# Nanobody substitutions at the interface with a DUF374 protein

The target is a DUF374 domain-containing protein from Acetobacteraceae.

Target sequence: MGRRWKRPWRRLGKALLRSRAVTWLPSCYLTLCQRTIRWELRGTEHLRELTDREQGFVLAFWHECLPLMPLAWSAFWQSAQAGVPRKQGLVLVSRSRDGGMIGRMLQRFGLCAVAGSSSRGGTVAARRLLDGLRQGSIAVVVPDGPRGPRRRVSEGAVRLAAMAGVPVVPCAAHALPMHRIGTWDRMLIPLPFARGVAVAGRPILPDGGTAAFHAAVLQDALDMAADRAAEAVCA

Starting nanobody, numbered sequentially: EVQLVESGGGVVQPGGSLRLSCVASRIILDDYVMAWYRQTPGNQRDWLATISSKGTTTYADSVKGRFTVSRDNAKNTVYLQMNSLRPEDTALYYCRDYYPQYWGQGTLVTVSS

The predicted pose of the binder on its target:
Amino acid sequence: MGRRWKRPWRRLGKALLRSRAVTWLPSCYLTLCQRTIRWELRGTEHLRELTDREQGFVLAFWHECLPLMPLAWSAFWQSAQAGVPRKQGLVLVSRSRDGGMIGRMLQRFGLCAVAGSSSRGGTVAARRLLDGLRQGSIAVVVPDGPRGPRRRVSEGAVRLAAMAGVPVVPCAAHALPMHRIGTWDRMLIPLPFARGVAVAGRPILPDGGTAAFHAAVLQDALDMAADRAAEAVCA
Amino acid sequence: EVQLVESGGGVVQPGGSLRLSCVASRIILDDYVMAWYRQTPGNQRDWLATISSKGTTTYADSVKGRFTVSRDNAKNTVYLQMNSLRPEDTALYYCRDYYPQYWGQGTLVTVSS
């Protein structure tokens, strides 16, 4: 009787500890990077003009930049002039355990996770991003994710922006020293105390023409921002 | 301040042709996406054509096959060649960068007998 009763509680306790430990270690690493990486922010005039407006915008970057972008996001808002209201950043995450973990990690950097309520493509999740954009929030989109191919823009970012009537800002970041993971996206993992550069390109307003045309424009702009960040961090 | 200046408008007979120019100052158009719009009184501006920094073009169905957008980066200029003009093409024509910060003053095109 006592052995059977104690096993469910120990199993629950281990699951809770494992879940918190899995979330805690990456969050601590990113917090250390947040506090120690020296950021140079380029193209911020494009972002500050948009943050002064009531309307939101889409912020897009390559999947390879995922570890860097919460850090650059934090650095941008820390550099914001007094009196400029901070816009809410909305990031789409899965409803899985991993998505919930990523959402908790993002909150440490002032980002709000939006969970998909239906499977996979989430018409409800897209509607929440659209509503957020119309209310002045920033929708964060990773156009080559989650499954790639690397540096190929899916049309979702430009379609979302067109539906909301808002621009897309192409962004990239790079850091040195760093380690690239040998995955499909070659994700950039910064080391603590690195030098970081983040680049915001000229906004894209997908007005007129096809989604395919605007996706190609966005893809070129993202590649250009990535090249500029990589070149600047080596200078 | 950035200025976009449209020119080349005028009065033309149906079936005629005009070439509009859009000249930019204080920016270099080489890496800009540029577009043409038109507006009739009391209506919203209608998109016509867009040209990317790499020269790729896209057109509204209403003008496809009749209008051609092109760019000459050495002259910092974007063109709209309008052929087979119709009375319904009568409007004020604007150029704009893809970034929505800048509009030109417009150039009037009138197609009438």

All structures and binding outcomes here are computational predictions, not assay results.

## CDR1 and CDR2

The first mutant has serine in place of both Asp31 and Tyr32 in CDR1, and alanine in place of Thr58 in CDR2. Asp31 grazes target Arg202, Tyr32 rests against it, and Thr58 meets target Phe213. The substitutions are predicted to destabilize the complex. No reliable pose emerges, perhaps because the smaller side chains give up contact in two places.

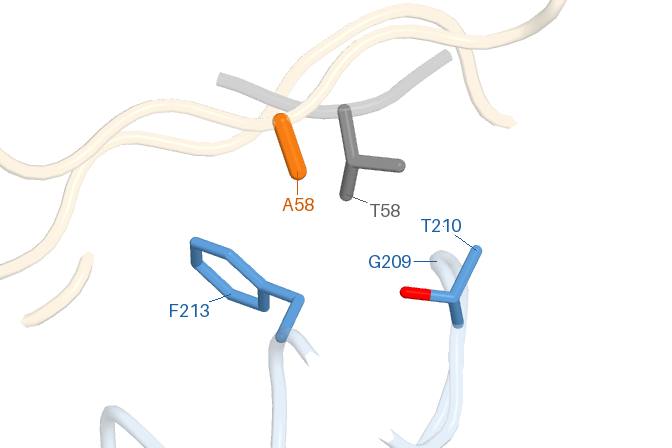
Alanine in place of Thr58 near target Gly209, Thr210 and Phe213, with the old side chain gray, the new one orange and the target blue. The close-ups each come from a single predicted structure, whose polar contacts are dashed; only those that persist from model to model count as bonds in the text.

Isoleucine in place of Met34 alters a CDR1 residue with no lasting target contact. Binding would probably improve, and this mutant becomes the parent. Ile34 also stays off the target, but Thr58 now reaches target Gly209, suggesting an indirect effect.

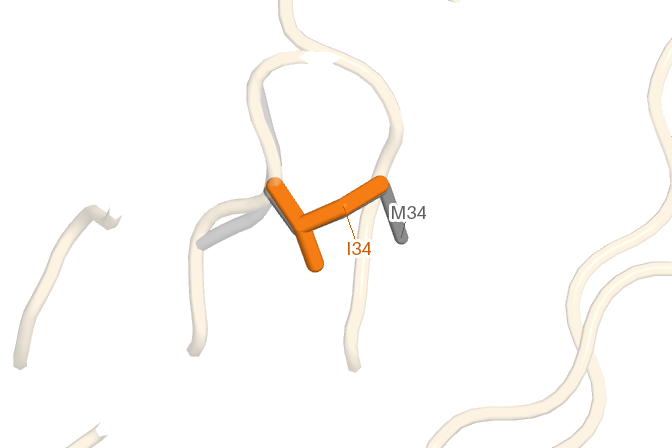
Isoleucine in place of Met34, with no target residue near enough to draw.

Next come glutamine in place of Tyr32, which lies against target Arg202, and phenylalanine in place of Thr57, which skims target Phe213. The modelled interaction weakens. Gln32 only brushes the arginine, Phe57 adds no packing, and Thr58 loses target Gly209. Glutamine may lack the flat surface that suits an arginine side chain.

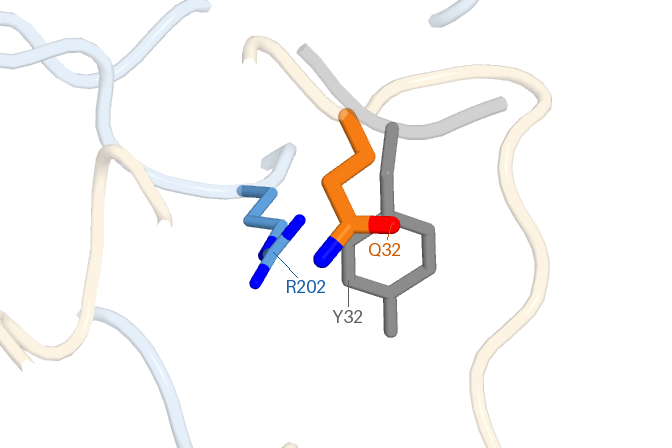
Glutamine in place of Tyr32 beside target Arg202.

## CDR3 and the loop around target Leu205

This mutant has arginine in place of both Tyr32 and Gln101, and tryptophan in place of Tyr98. Tyr32 contacts target Arg202, while in CDR3, Tyr98 lies on target Ile204 and Leu205 and Gln101 grazes target Arg53. Predicted binding is impaired. Trp98 covers more surface and hydrogen-bonds to the loop's backbone, and Arg101 forms a salt bridge with target Asp207. However, Arg32 puts positive charge beside target Arg202, and repulsion may outweigh those gains.

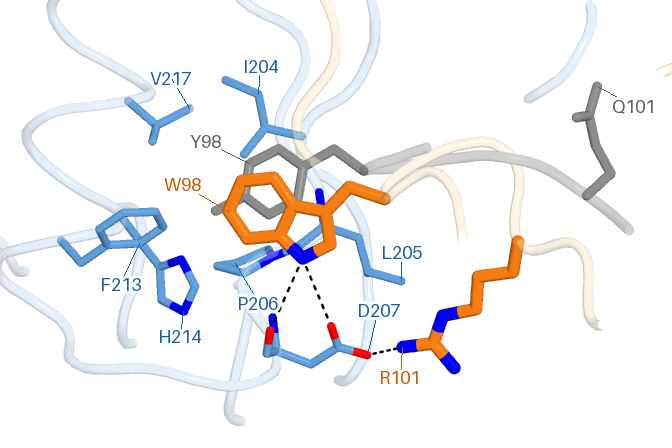
Tryptophan in place of Tyr98 and arginine in place of Gln101, near target Ile204 through Asp207, His214 and Val217.

Asparagine in place of Thr56 accompanies aspartate in place of Tyr98 and glutamate in place of Tyr99. The original residues touch target Phe213, Ile204 and Leu205, and Pro203, respectively. The set is predicted to destabilize the complex severely. The pose becomes uncertain, plausibly because acids are costly to bury against these nonpolar loop residues.

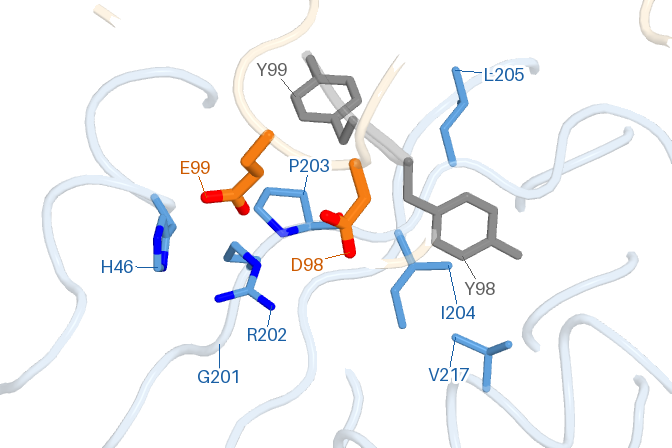
Aspartate and glutamate in place of Tyr98 and Tyr99, overlaid on the parent's pose near target Arg202 through Leu205.

## CDR2 around target Phe213

Leucine in place of Ile28 and aspartate in place of Leu29 change CDR1 residues with no persistent target contact. They come with aspartate in place of Thr58, which sits against target Gly209 and Phe213. Binding would probably improve, and all three are carried forward. Asp58 keeps the Phe213 contact and hydrogen-bonds to the backbone and side chain of target Thr210, a likely benefit because a carboxylate accepts such bonds well. Target Arg202 also gains a salt bridge from binder Asp97 and a hydrogen bond from Tyr32, so the credit cannot be assigned.

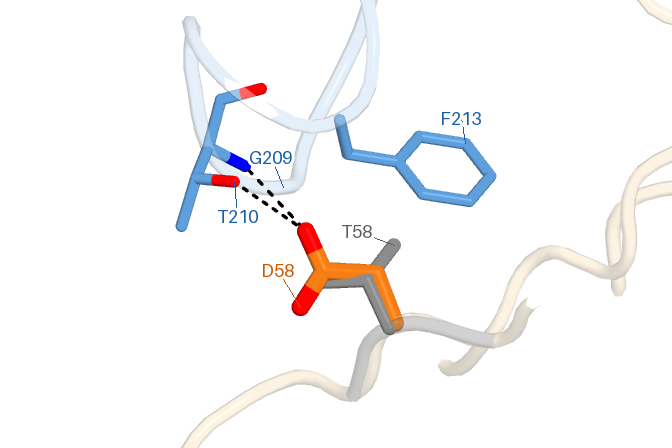
Aspartate in place of Thr58 near target Gly209, Thr210 and Phe213.

The next mutant has phenylalanine in place of Ser52, serine in place of Asp58 and asparagine in place of Asp97. Ser52 abuts target Phe213, Asp58 bonds to target Thr210, and Asp97 pairs with target Arg202. The predicted interaction weakens sharply. No dependable pose is found; crowding at position 52 and the loss of both carboxylates are possible causes.

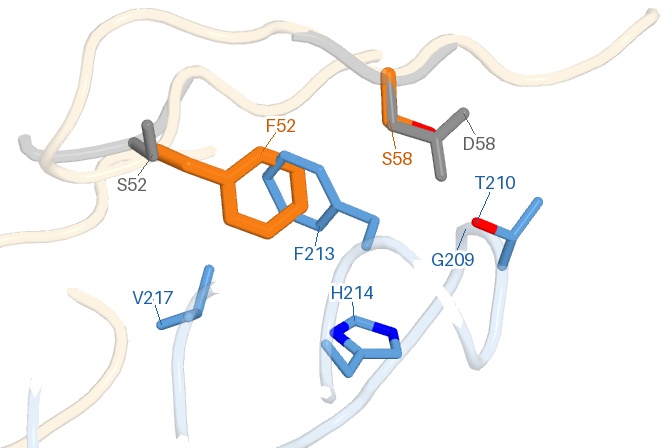
Phenylalanine in place of Ser52 and serine in place of Asp58, overlaid on the parent's pose near target Thr210, Phe213 and Val217.

Serine in place of Thr50 and leucine in place of Thr56 alter two residues touching target Phe213. Computed binding is improved, making this the parent. Both retain that contact, Leu56 extends to target Ala216, and binder Val33 now meets Phe213. Fuller nonpolar coverage of this helix may outweigh Tyr32 leaving target Arg202.

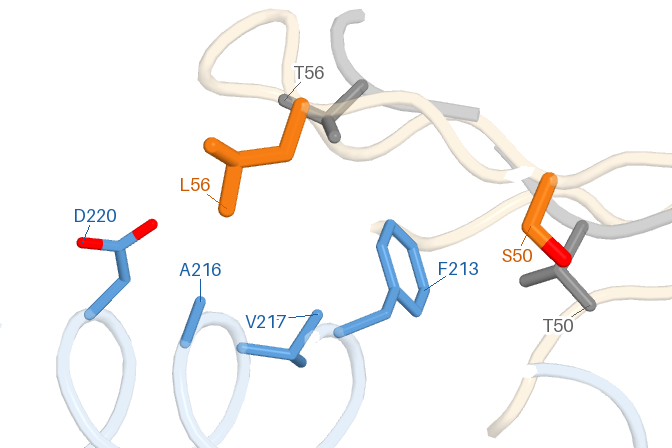
Serine in place of Thr50 and leucine in place of Thr56, near target Phe213, Ala216, Val217 and Asp220.

## CDR3 and neighboring contacts

Leucine in place of Tyr98 removes a ring that contacts target Ile204 and His214 and hydrogen-bonds to the latter. The substitution is predicted to leave the complex about as stable, and the parent stays. Leu98 makes only glancing contacts, while Tyr99 gains target Pro167. The ring at 98 thus appears dispensable.

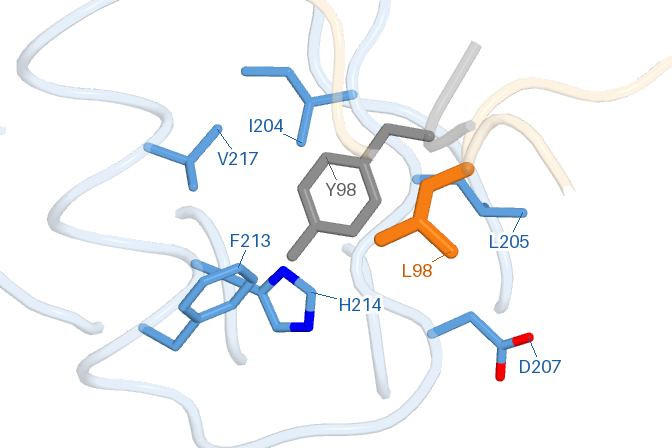
Leucine in place of Tyr98 near target Ile204, Leu205, Asp207 and His214.

Leucine in place of Ser50, which touches target Phe213, is paired with tryptophan in place of Tyr99, which lies along target Arg202 and Pro203. Binding would probably be little affected, and neither is kept. Leu50 still meets Phe213, and Trp99 reaches target Leu50 and Arg53. Binder Leu56 loses target Ala216, possibly offsetting the added contact.

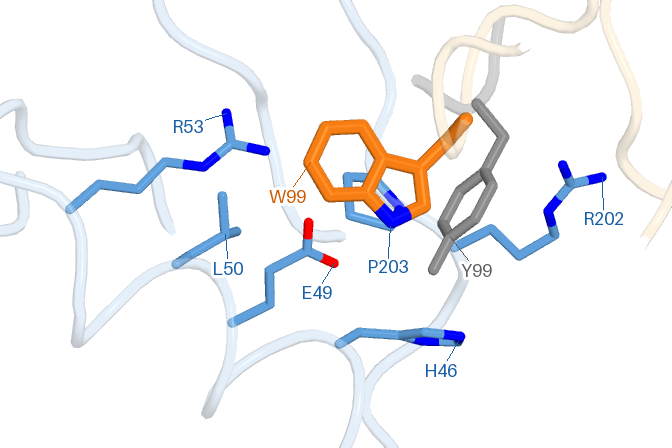
Tryptophan in place of Tyr99 near target Glu49, Leu50, Arg53, Arg202 and Pro203.

Asparagine in place of Asp58 and phenylalanine in place of Tyr98 change the hydrogen-bond partners of target Thr210 and His214, respectively. The modelled interaction weakens. Both new residues contact target Phe213, but those hydrogen bonds vanish, as does the contact of Leu56 with target Ala216. Since leucine at 98 also gives up the His214 bond without apparent cost, Asn58 is the likelier cause.

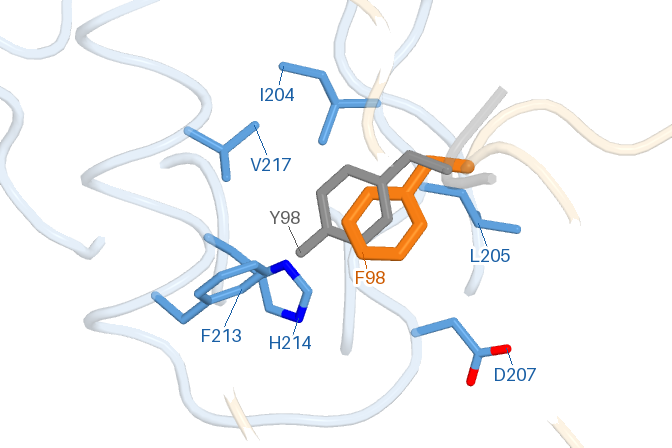
Phenylalanine in place of Tyr98 near target Ile204, Phe213 and His214.

Serine in place of Asp31 joins leucine in place of Tyr98 and glycine in place of Gln101. Asp31 forms a salt bridge with target Arg202 and touches target Met224, Tyr98 bonds to target His214, and Gln101 has no stable contact. Predicted binding is improved, and this becomes the parent. Ser31 and Leu98 touch the target only lightly, while Asp30 settles against target Arg202 and Tyr99 against target Pro167. Leu98 alone is neutral, so the gain probably involves Ser31 or Gly101, though the contacts do not clearly explain it.

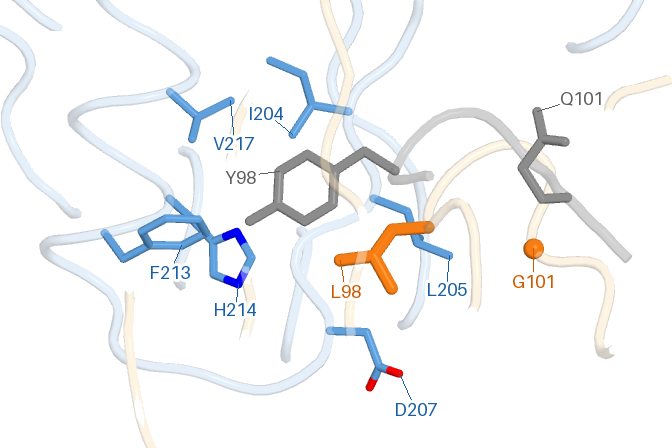
Leucine in place of Tyr98 and glycine in place of Gln101, with target Leu205, Asp207 and His214 among the residues shown.

Isoleucine in place of Leu98 reshapes a side chain that skims target Leu205, Asp207 and His214. Predicted stability is essentially unchanged, so leucine remains. Ile98 rests on Leu205, and binder Trp47 and Ser50 bond to the backbone of target Gly208. Losing the contacts of Asp30 with target Arg202 and Tyr37 with target Asp207 may cancel these gains.

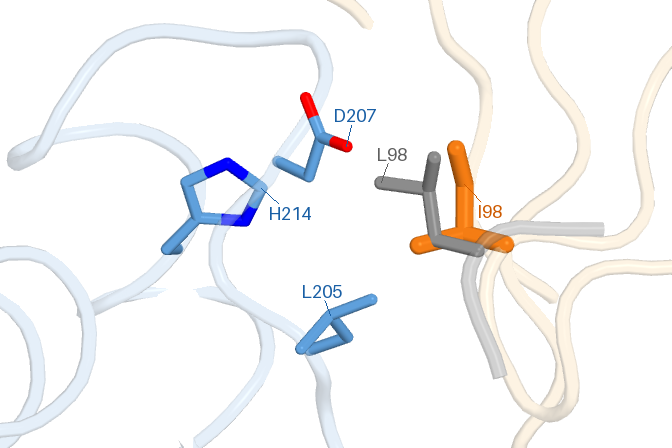
Isoleucine in place of Leu98 near target Leu205, Asp207 and His214.

Another mutant has aspartate in place of Ser31, isoleucine in place of Leu56 and tyrosine in place of Leu98. Ser31 and Leu98 make light contacts, whereas Leu56 covers target Phe213 and Ala216. Binding would probably be compromised. Asp31 pairs with target Arg228 and Tyr98 again bonds to target His214, but Ile56 misses Ala216 and Asp30 loses its packing on target Arg202. These losses may matter more than the added bonds.

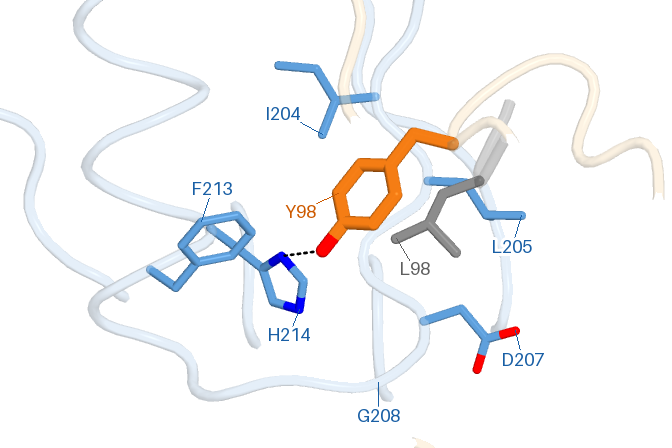
Tyrosine in place of Leu98 near target Ile204, Leu205, Phe213 and His214.

## The helix face at target Phe213 and Val217

Isoleucine in place of Val33 enlarges a CDR1 residue lying on target Phe213 and Val217. The predicted interaction is preserved, and the parent is retained. Ile33 touches the same residues, so its extra carbon seems to add little.

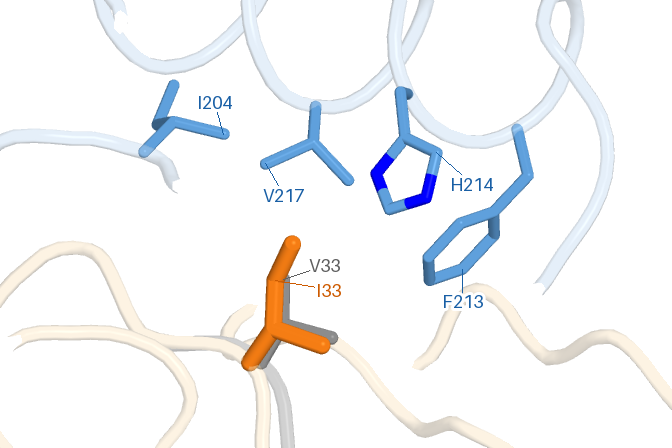
Isoleucine in place of Val33 near target Phe213 and Val217.

Isoleucine in place of Val33 returns with tryptophan in place of Ser50 and arginine in place of Ser52. All three original residues contact target Phe213. Computed binding is greatly impaired. Trp50 meets Phe213 and His214, but Ile33 and Arg52 only graze the helix, and binder Tyr37 and Lys54 lose contacts with target Asp207 and Asp220, respectively. As Ile33 alone is tolerated, the bulky pair probably wedges the surfaces apart.

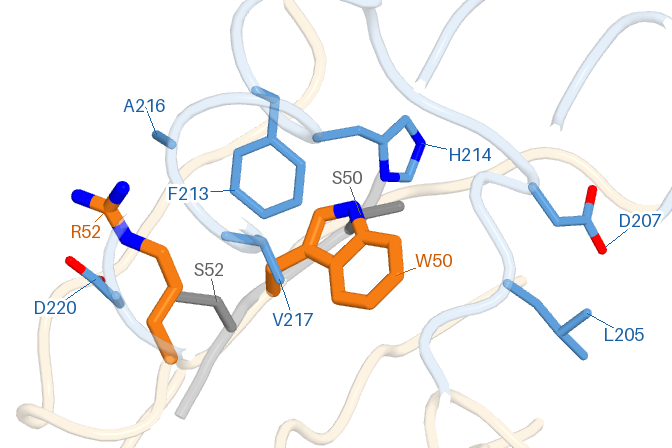
Tryptophan in place of Ser50 and arginine in place of Ser52, near target Phe213, His214, Val217 and Asp220.

Serine in place of Thr57 trims a residue at the fringe of target Phe213. The complex is predicted to be about as stable, and threonine stays. Ser57 is equally peripheral, suggesting that the methyl group contributes little.

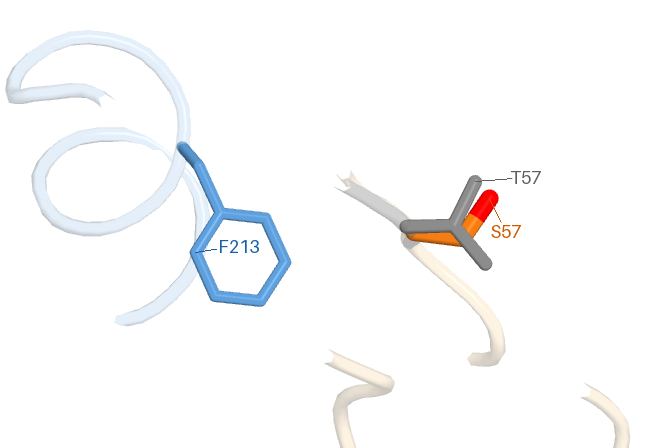
Serine in place of Thr57 near target Phe213.

## The interface as a whole

The best design carries Leu28, Asp29, Ser31, Ile34, Ser50, Leu56, Asp58, Leu98 and Gly101. It has a confidently modelled interface and is predicted to bind far better than the starting nanobody.

Final sequence: EVQLVESGGGVVQPGGSLRLSCVASRILDDSYVIAWYRQTPGNQRDWLASISSKGLTDYADSVKGRFTVSRDNAKNTVYLQMNSLRPEDTALYYCRDLYPGYWGQGTLVTVSS

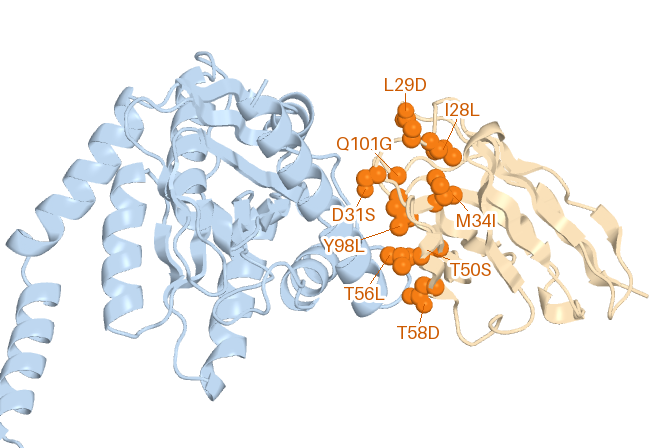
The final complex, with the target pale blue, the binder pale orange and side chains that differ from the start as orange spheres.

The predictions favor a close fit around target Phe213: valine or isoleucine at binder position 33, small residues at 50 and 52, and leucine at 56 reaching target Ala216. Position 50 also appears to tolerate leucine. Aspartate is favored at 58 for bonding to target Thr210, although it is never tested alone.

Along the target's loop, the favored design places binder Asp30 against Arg202, Tyr37 and Arg96 against Asp207, and Trp47 over Gly208 and Gly209. Binder Tyr99 supplies a ring against target Leu50, Pro167 and Pro203 and a hydrogen bond to Glu49, while a modest nonpolar side chain suffices at 98.

Judging from combined substitutions, the predictions disfavor positive charge at 32, acids at 98 and 99, very bulky residues at 52, and loss of the carboxylate at 58. Additional contacts do not by themselves mean better predicted binding.